# A nanobody against an acidic helix of a Vibrio protein

How does a binder grip a surface where glutamates sit beside leucines and a tyrosine? Burying a carboxylate without a partner is costly, while nonpolar side chains favour being covered. This mixture lies on a helical face of our target, a nuclear transport factor 2 family protein from an unclassified Vibrio.

Target sequence: MEIKRVMDLYSSLSSNNLDTLSEVYHEEINFIDPLHEIHGLESLELYFSGLYENVTSCQFEFLFTQQSDRSAFLTWVMHLKHPKLNRHRTIHVNGCTHLQFEGDKVIYHRDYFDAGQMLYRQLPVLGSVLRRIDARAVK

Starting nanobody: DVQLVESGGGVVQPGGSLRLSCVASGYTFRDLGFGWYRQAPGKEREKVAHIINSANTRYADSAKGRFTISRDESKNTVYLQMNSLRPEDTAAYYCRALYWDDSIEYWGQGTLVTVSS

Backbone model:
Amino acid sequence: MEIKRVMDLYSSLSSNNLDTLSEVYHEEINFIDPLHEIHGLESLELYFSGLYENVTSCQFEFLFTQQSDRSAFLTWVMHLKHPKLNRHRTIHVNGCTHLQFEGDKVIYHRDYFDAGQMLYRQLPVLGSVLRRIDARAVK
Amino acid sequence: DVQLVESGGGVVQPGGSLRLSCVASGYTFRDLGFGWYRQAPGKEREKVAHIINSANTRYADSAKGRFTISRDESKNTVYLQMNSLRPEDTAAYYCRALYWDDSIEYWGQGTLVTVSS
């Protein structure tokens, strides 16, 4: 039940409906991704306002989901389109999320994904450097 | 540093209205979230409302339906329109700016609102 509300939220989220975060997240939410750690619902609303400001599309494909008493785990693929990334072509980012609930609200949310896959490898100079480093690591 | 200057407080009769203003400087206005808080004598400071953008506002239960928070990007100003004021709204009102990174908060000096006949 709670996990479905999280998935439904992310199916419709945009910079214009950030108040819907309060329907899913606890006021004292601890939200963590590979780039930042956000404390509190107001800070989360502000963080998402910045993230969604220029995104053309952001669609989540949920693959595996499991909920136990007060926690949940999801795996997903994010299909991201941003005018300044990947020549405006779709970027696929694999990730997973660990959730903890207090009552019917999420009080802990941690995303695990490769920030390089999403952002750094899409930049002209930095992406080229990272690709050369990756090639060395394989060989 | 963000600097916040509140104004618009004063004495008003029950049922009256006031508009508080908060002018922000020292940081990019659009990147900040803003809130209004109040503190009555002998009581703890409490949130009244906050605004992320014009579509994303939230209010304390005591303020819903009577108070409206808004922001004007061209004037770097946040407002609190207070209608149907009651004696229990008497307090010092503080503007607060928030940046999500490290949850850094900045506070104004406050403006006094007194609701009495």
């Amino acid at each position: 039940m709670e996990i479905k509300r999280v998935m439904d939220l992310y199916s419709s989220l945009s910079s214009n409906n950030l108040d819907t975060l309060s329907e899913v997240y606890h006021e004292e939410i601890n939200f963590i991704d590979p780039l930042h750690e956000i404390h509190g619902l107001e800070s989360l609303e502000l963080y998402f306002s910045g993230l969604y400001e220029n995104v053309t599309s952001c669609q989540f494909e949920f693959l595996f989901t499991q909920q136990s008493d007060r926690s949940a785990f999801l795996t997903w693929v994010m299909h991201l389109k941003h005018p300044k990334l990947n020549r405006h072509r779709t970027i696929h980012v694999n990730g997973c999320t660990h959730l903890q609930f207090e009552g019917d609200k999420v009080i802990y949310h941690r995303d695990y994904f490769d920030a390089g896959q999403m952002l750094y490898r899409q930049l002209p100079v930095l992406g080229s450097v990272l690709r050369r480093i990756d090639a060395r690591a394989v060989k | 540093d963000v600097q916040l200057v509140e104004s618009g407080g004063g004495v008003v009769q029950p049922g009256g209205s006031l508009r508080l203003s908060c002018v922000a400087s020292g940081y990019t206005f659009r990147d900040l979230g803003f809130g209004w808080y109040r503190q009555a004598p002998g009581k703890e400071r409490e949130k009244v409302a906050h605004i992320i953008n014009s579509a994303n506002t939230r209010y304390a239960d005591s303020a819903k339906g009577r108070f409206t928070i808004s922001r004007d990007e061209s004037k770097n100003t946040v407002y609190l329109q207070m209608n149907s004021l009651r004696p229990e709204d008497t307090a010092a009102y503080y503007c607060r700016a928030l940046y999500w990174d490290d949850s850094i908060e900045y506070w104004g000096q406050g403006t006094l609102v007194t609701v009495s006949s």

Every structure and binding outcome here is computed, and nothing has been measured. Residues are numbered sequentially along each chain, without an antibody numbering scheme. All substitutions are in the binder, and each candidate is compared with the current lead, initially the starting nanobody.

## CDR3 and the neighbouring CDR2

Say we engineer S103→N into CDR3, where the serine hydrogen-bonds to the backbone of target H39. Gain, loss, or no real change? A predicted gain, and this becomes the current lead. Asparagine keeps that bond and adds one to target S43, which may explain the improvement, although binder L98 loses touch with S43.

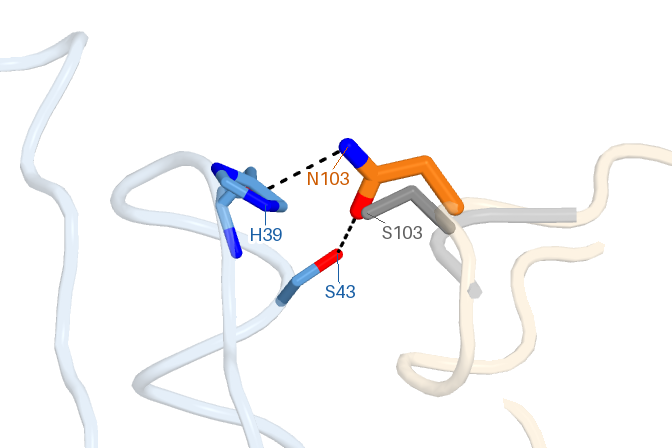
S103→N near target H39 and S43, with the old side chain gray, the new one orange and target residues blue. Here and below, any dashes link polar atoms that lie close in one sampled model; the text goes by what most predictions agree on, which may be fewer bonds.

Binder N53 bonds to the backbone of target S15, R58 pairs with target E27 and E45, and N103 bonds to target H39 and S43. Do N53→Y, R58→H and N103→W together favour binding? They strongly disfavour it in the prediction. No reliable complex emerges, so we cannot apportion blame.

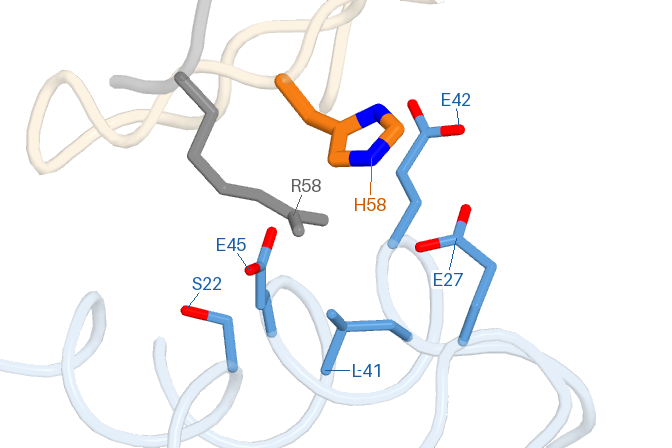
R58→H with target S22, E27, L41, E42 and E45.

How would you describe the impact of R96→Y, W100→Y and N103→R? R96 forms a salt bridge with target E42, W100 lies against target H36, I38, S43, L46 and Y47, and N103 has its hydrogen bonds. Strongly negative, the prediction says. Y100 touches the same residues, but Y96 offers E42 a neutral hydrogen bond, R103 merely rests against H39, and binder A55 leaves target N16. Weakened polar pairing is a plausible cause.

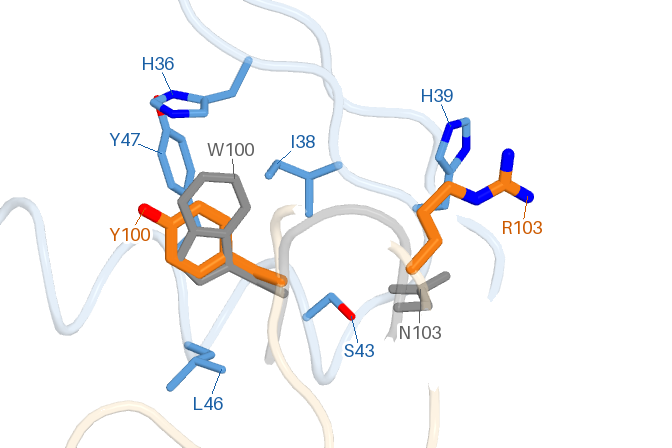
W100→Y and N103→R with target H36, I38, H39, S43, L46 and Y47.

## Over the target's E42 and L46

Is L98→N, replacing a leucine that rests against target E42, worse than the current lead? Yes, it is predicted to be far worse, with no dependable placement on the target. Asparagine is similar in size but polar, which suggests that this spot needs nonpolar cover.

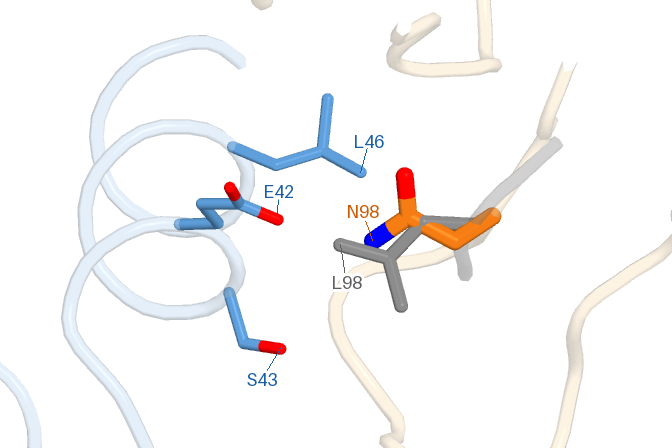
L98→N with target E42, S43 and L46.

Suppose we try L98→I with D31→P and Y99→R, where the latter two old residues just graze target L46. Gain or loss? A large predicted loss. I98 contacts target E42 and S43, and P31 and R99 still graze L46, but binder R30 loses its salt bridge to target E53. Proline may constrain CDR1, or isoleucine's branching may fit poorly.

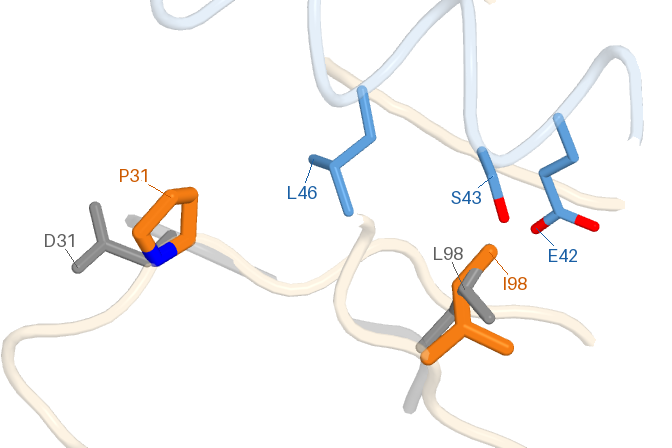
L98→I and D31→P with target E42, S43 and L46.

Do D31→T, F34→Y and I52→V favour binding? D31 skims target L46, F34 skims target E42, and I52 sits against target E45 and L46. They are predicted to favour it, and all three enter the current lead. The new residues keep the same contacts while the R30 bridge to target E53 disappears, so the contacts do not explain the gain.

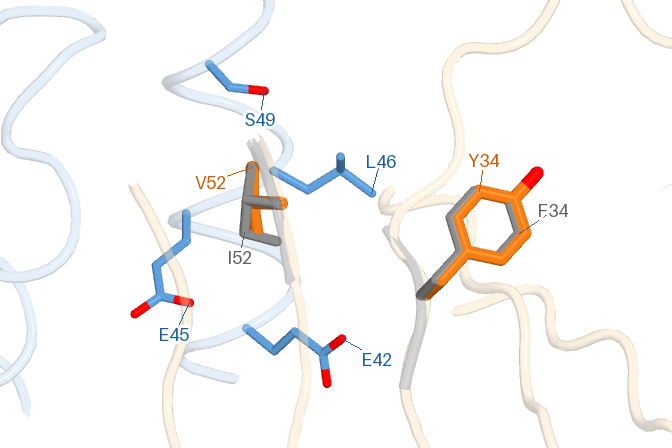
I52→V and F34→Y with target E42, E45, L46 and S49.

What is the impact of V52→I, R96→Y and L98→Y, changing the valine over target E45 and L46 and two neighbours of target E42? Most likely very negative: the prediction finds no convincing complex. Earlier leads accommodated I52, so suspicion falls on the tyrosines, which remove a charge and add bulk beside E42.

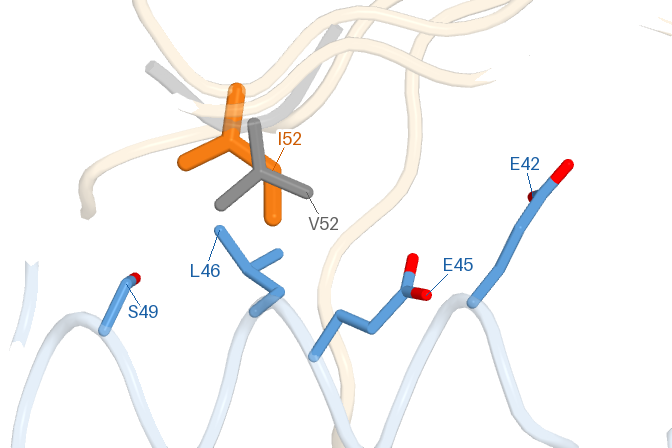
V52→I with target E42, E45, L46 and S49.

## The rim and the contacts beside it

Binder S54 has no steady partner, Y99 brushes target L46, and N103 bonds to target H39 and S43. Is a candidate with S54→G, Y99→R and N103→S worse than the current lead? Yes, far worse by prediction. G54 and R99 make no lasting contact, yet serine manages both of asparagine's bonds here, and R30 regains target E53. These contacts leave the loss unexplained.

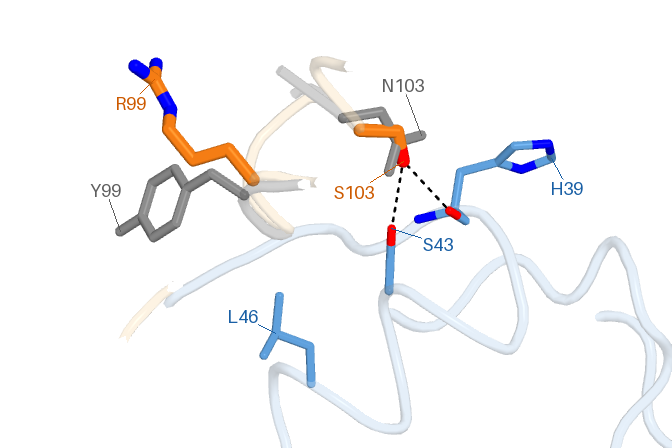
N103→S and Y99→R with target H39, S43 and L46.

Say we introduce H50→M, A55→K and L98→Y. H50 bonds to target E45 and, like L98, leans on target E42, while A55 meets target N16. Gain or loss? A large computed loss. Methionine drops the E45 bond, and lysine scarcely reaches N16. Y98 spreads onto target L46, while W100 loses L46 and N103 loses its hydrogen bonds, suggesting that the larger ring displaces CDR3.

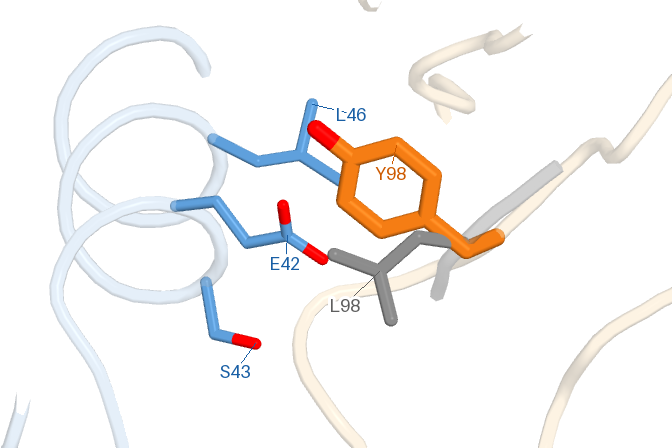
L98→Y with target E42, S43 and L46.

Would L32→P, H50→E and N103→Y favour binding? L32 lightly touches target L46, H50 engages target E42 and E45, and N103 holds target H39 and S43. They are predicted to disfavour it heavily, leaving no trustworthy pose. Putting glutamate among glutamates could cause repulsion, though either companion may contribute.

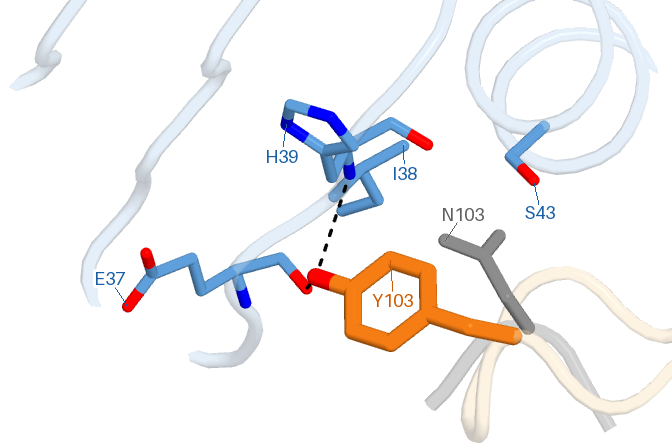
N103→Y with target E37, I38, H39 and S43.

How about the impact of T31→S, Y34→F and Y99→R, where T31 and Y99 graze target L46 and Y34 grazes target E42? Negative, according to the prediction. Those light contacts persist, R30 regains target E53, and N53 bonds to target S49. However, N103 trades its bond to the target's H39 backbone for simple contact, which may offset those additions.

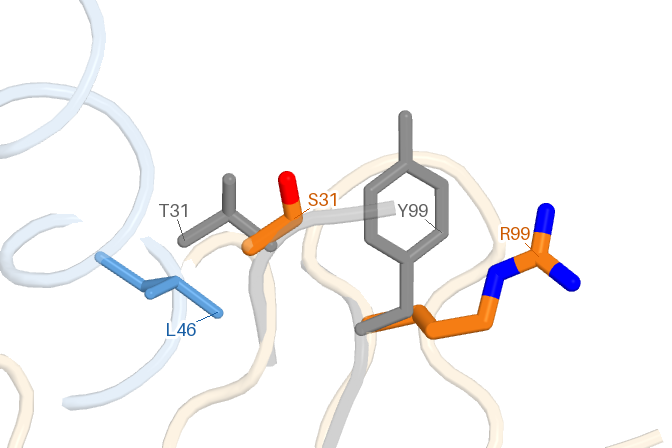
T31→S and Y99→R with target L46.

## CDR1 and CDR2 along the helix

Binder G33 only just reaches target L46. Is G33→D worse than the current lead? Yes, it is predicted to be much worse, and no credible complex forms. There may be little room for a side chain here, particularly an acidic one near target E42.

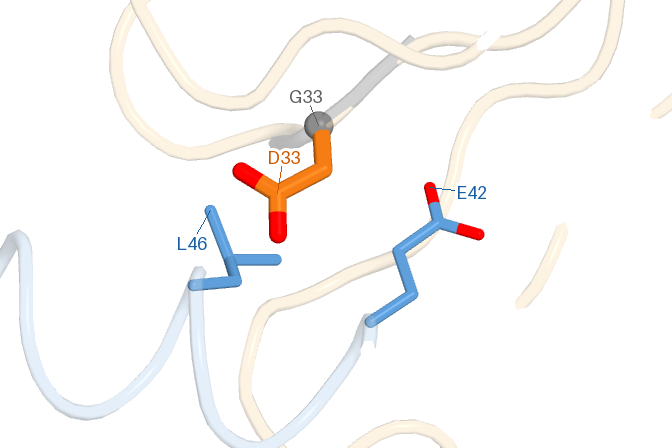
G33→D, laid onto the earlier design's pose, with target E42 and L46.

Say we make R58→Y, replacing an arginine that bridges to target E27 and E45 and lies along target L41. Gain, loss, or no real change? A predicted loss. Tyrosine finds no stable partner, and since it is the only substitution, we can infer that arginine's reach and positive charge suit this acidic patch.

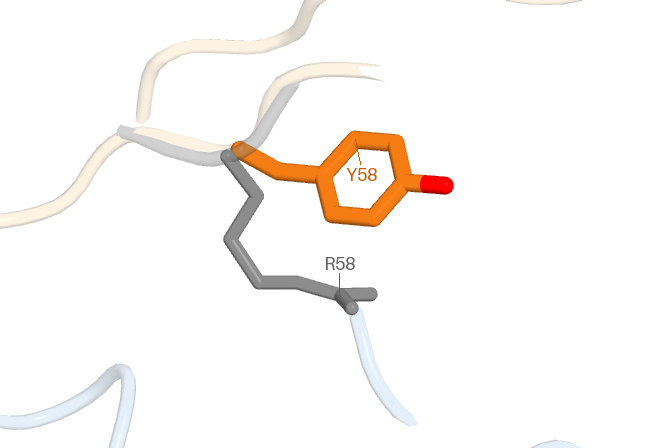
R58→Y, with the old binder laid onto the new pose and no target residue near enough to draw.

Do G33→M, H50→S and L98→K favour binding? The glycine skims target L46, the histidine bonds to target E45, and both histidine and leucine cover target E42. They sharply disfavour it in the prediction, which settles on no reliable arrangement. Lysine might seem a match for E42, but any benefit could be outweighed by lost nonpolar cover, a shortened residue 50 or crowding at 33.

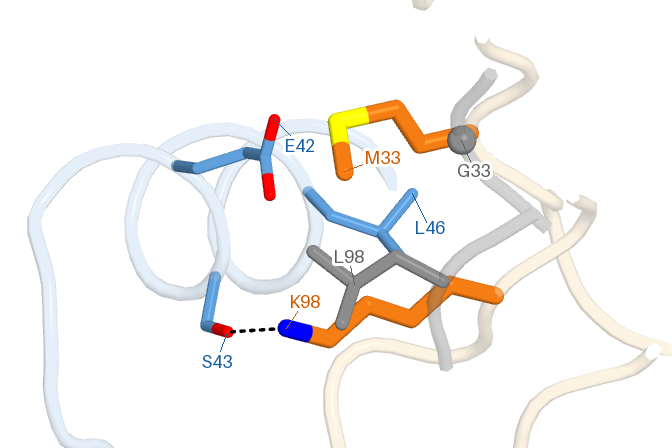
L98→K and G33→M with target E42, S43 and L46.

How would you judge G33→T, A55→S and R96→I, at residues that respectively graze target L46, touch target N16 and pair with target E42? Strongly negative, most likely, as the modelled pose becomes unreliable. Filling glycine's space and removing a positive partner for E42 are both plausible causes.

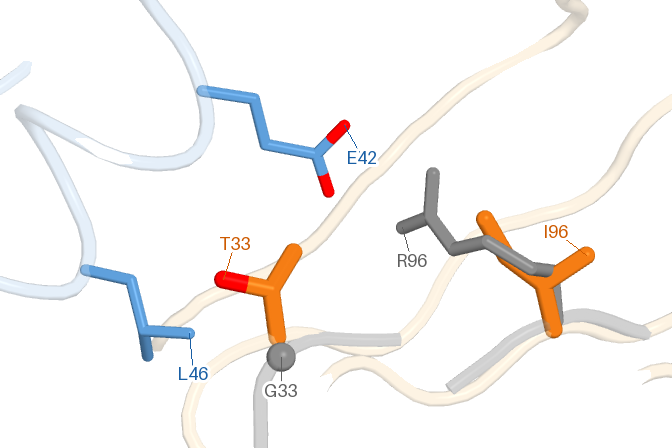
G33→T and R96→I, laid onto the earlier design's pose, with target E42 and L46.

## The loops flanking the target's S43 and L46

Binder T31 and Y99 brush target L46, while T57 has no regular contact. Is a candidate carrying T31→D, T57→A and Y99→R worse than the current lead? No, it is predicted to be better, and it takes over with all three. D31 grazes target L46, A57 target D19, and R99 target S43. R30 regains target E53 and N53 bonds to target S49, this time with N103's backbone bond intact. That combination may explain the gain, but no single substitution earns the credit.

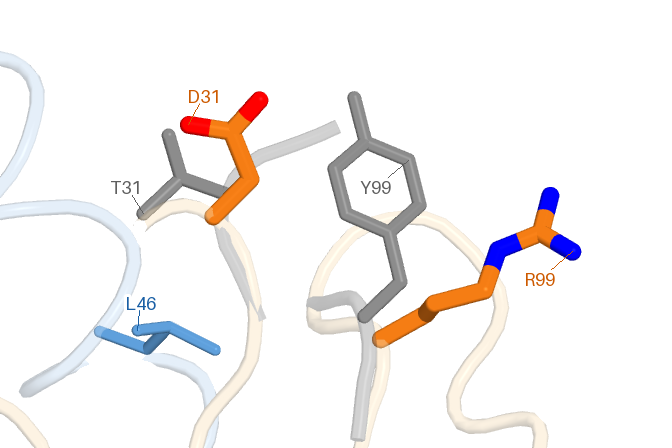
T31→D and Y99→R with target L46.

Say we engineer L98→S, shrinking the leucine against target E42. Gain or loss? A large predicted loss. Serine only skims target L46, and N103 loses its bonds to target H39 and S43. Leucine thus appears to help seat the rest of CDR3.

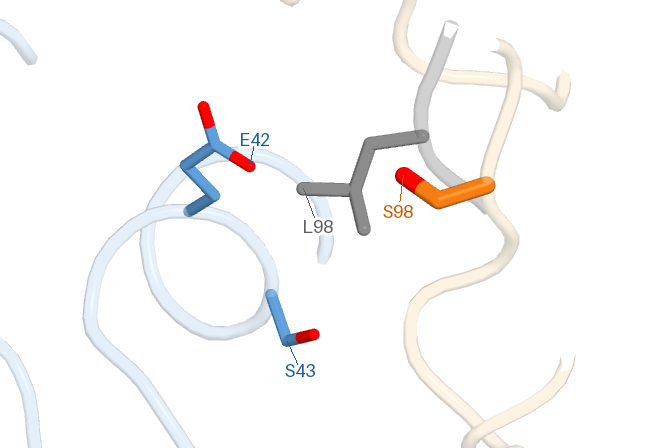
L98→S with target E42 and S43.

## The interface as a whole

The best design carries F34→Y, I52→V, T57→A, Y99→R and S103→N, with position 31 back to aspartate. It is predicted to bind far better than the start, with a confidently modelled interface.

Final nanobody: DVQLVESGGGVVQPGGSLRLSCVASGYTFRDLGYGWYRQAPGKEREKVAHIVNSANARYADSAKGRFTISRDESKNTVYLQMNSLRPEDTAAYYCRALRWDDNIEYWGQGTLVTVSS

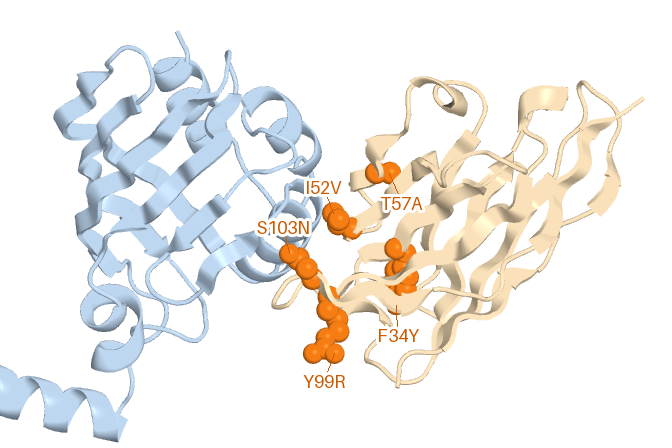
The final complex, with the target pale blue, the binder pale orange and side chains differing from the start as orange spheres.

So what does this target want? The predictions favour positive partners for its glutamates: binder R58 for E27 and E45, K47 and R96 for E42, and R30 for E53, although that last bridge comes and goes without tracking the outcome. Binder H50 adds a hydrogen bond to target E45.

Nonpolar cover comes from binder L98 over target E42, V52 over target E45 and L46, and W100 across the patch around target I38, L46 and Y47. Asparagines supply hydrogen bonds: binder N103 to target H39 and S43, N53 to target S15 and S49, and N56 to the backbone of target S15, L18 and D19. K47 and N56 are never varied, and W100 changes only in company, so their importance is inferred from the structures.

The clearest predicted warnings, from single substitutions, are against polar residues at binder position 98, aspartate in place of G33, and tyrosine in place of R58. More tentatively, the predictions favour keeping G33, H50 and R96 as they are and avoiding bulky side chains at 98 and 103.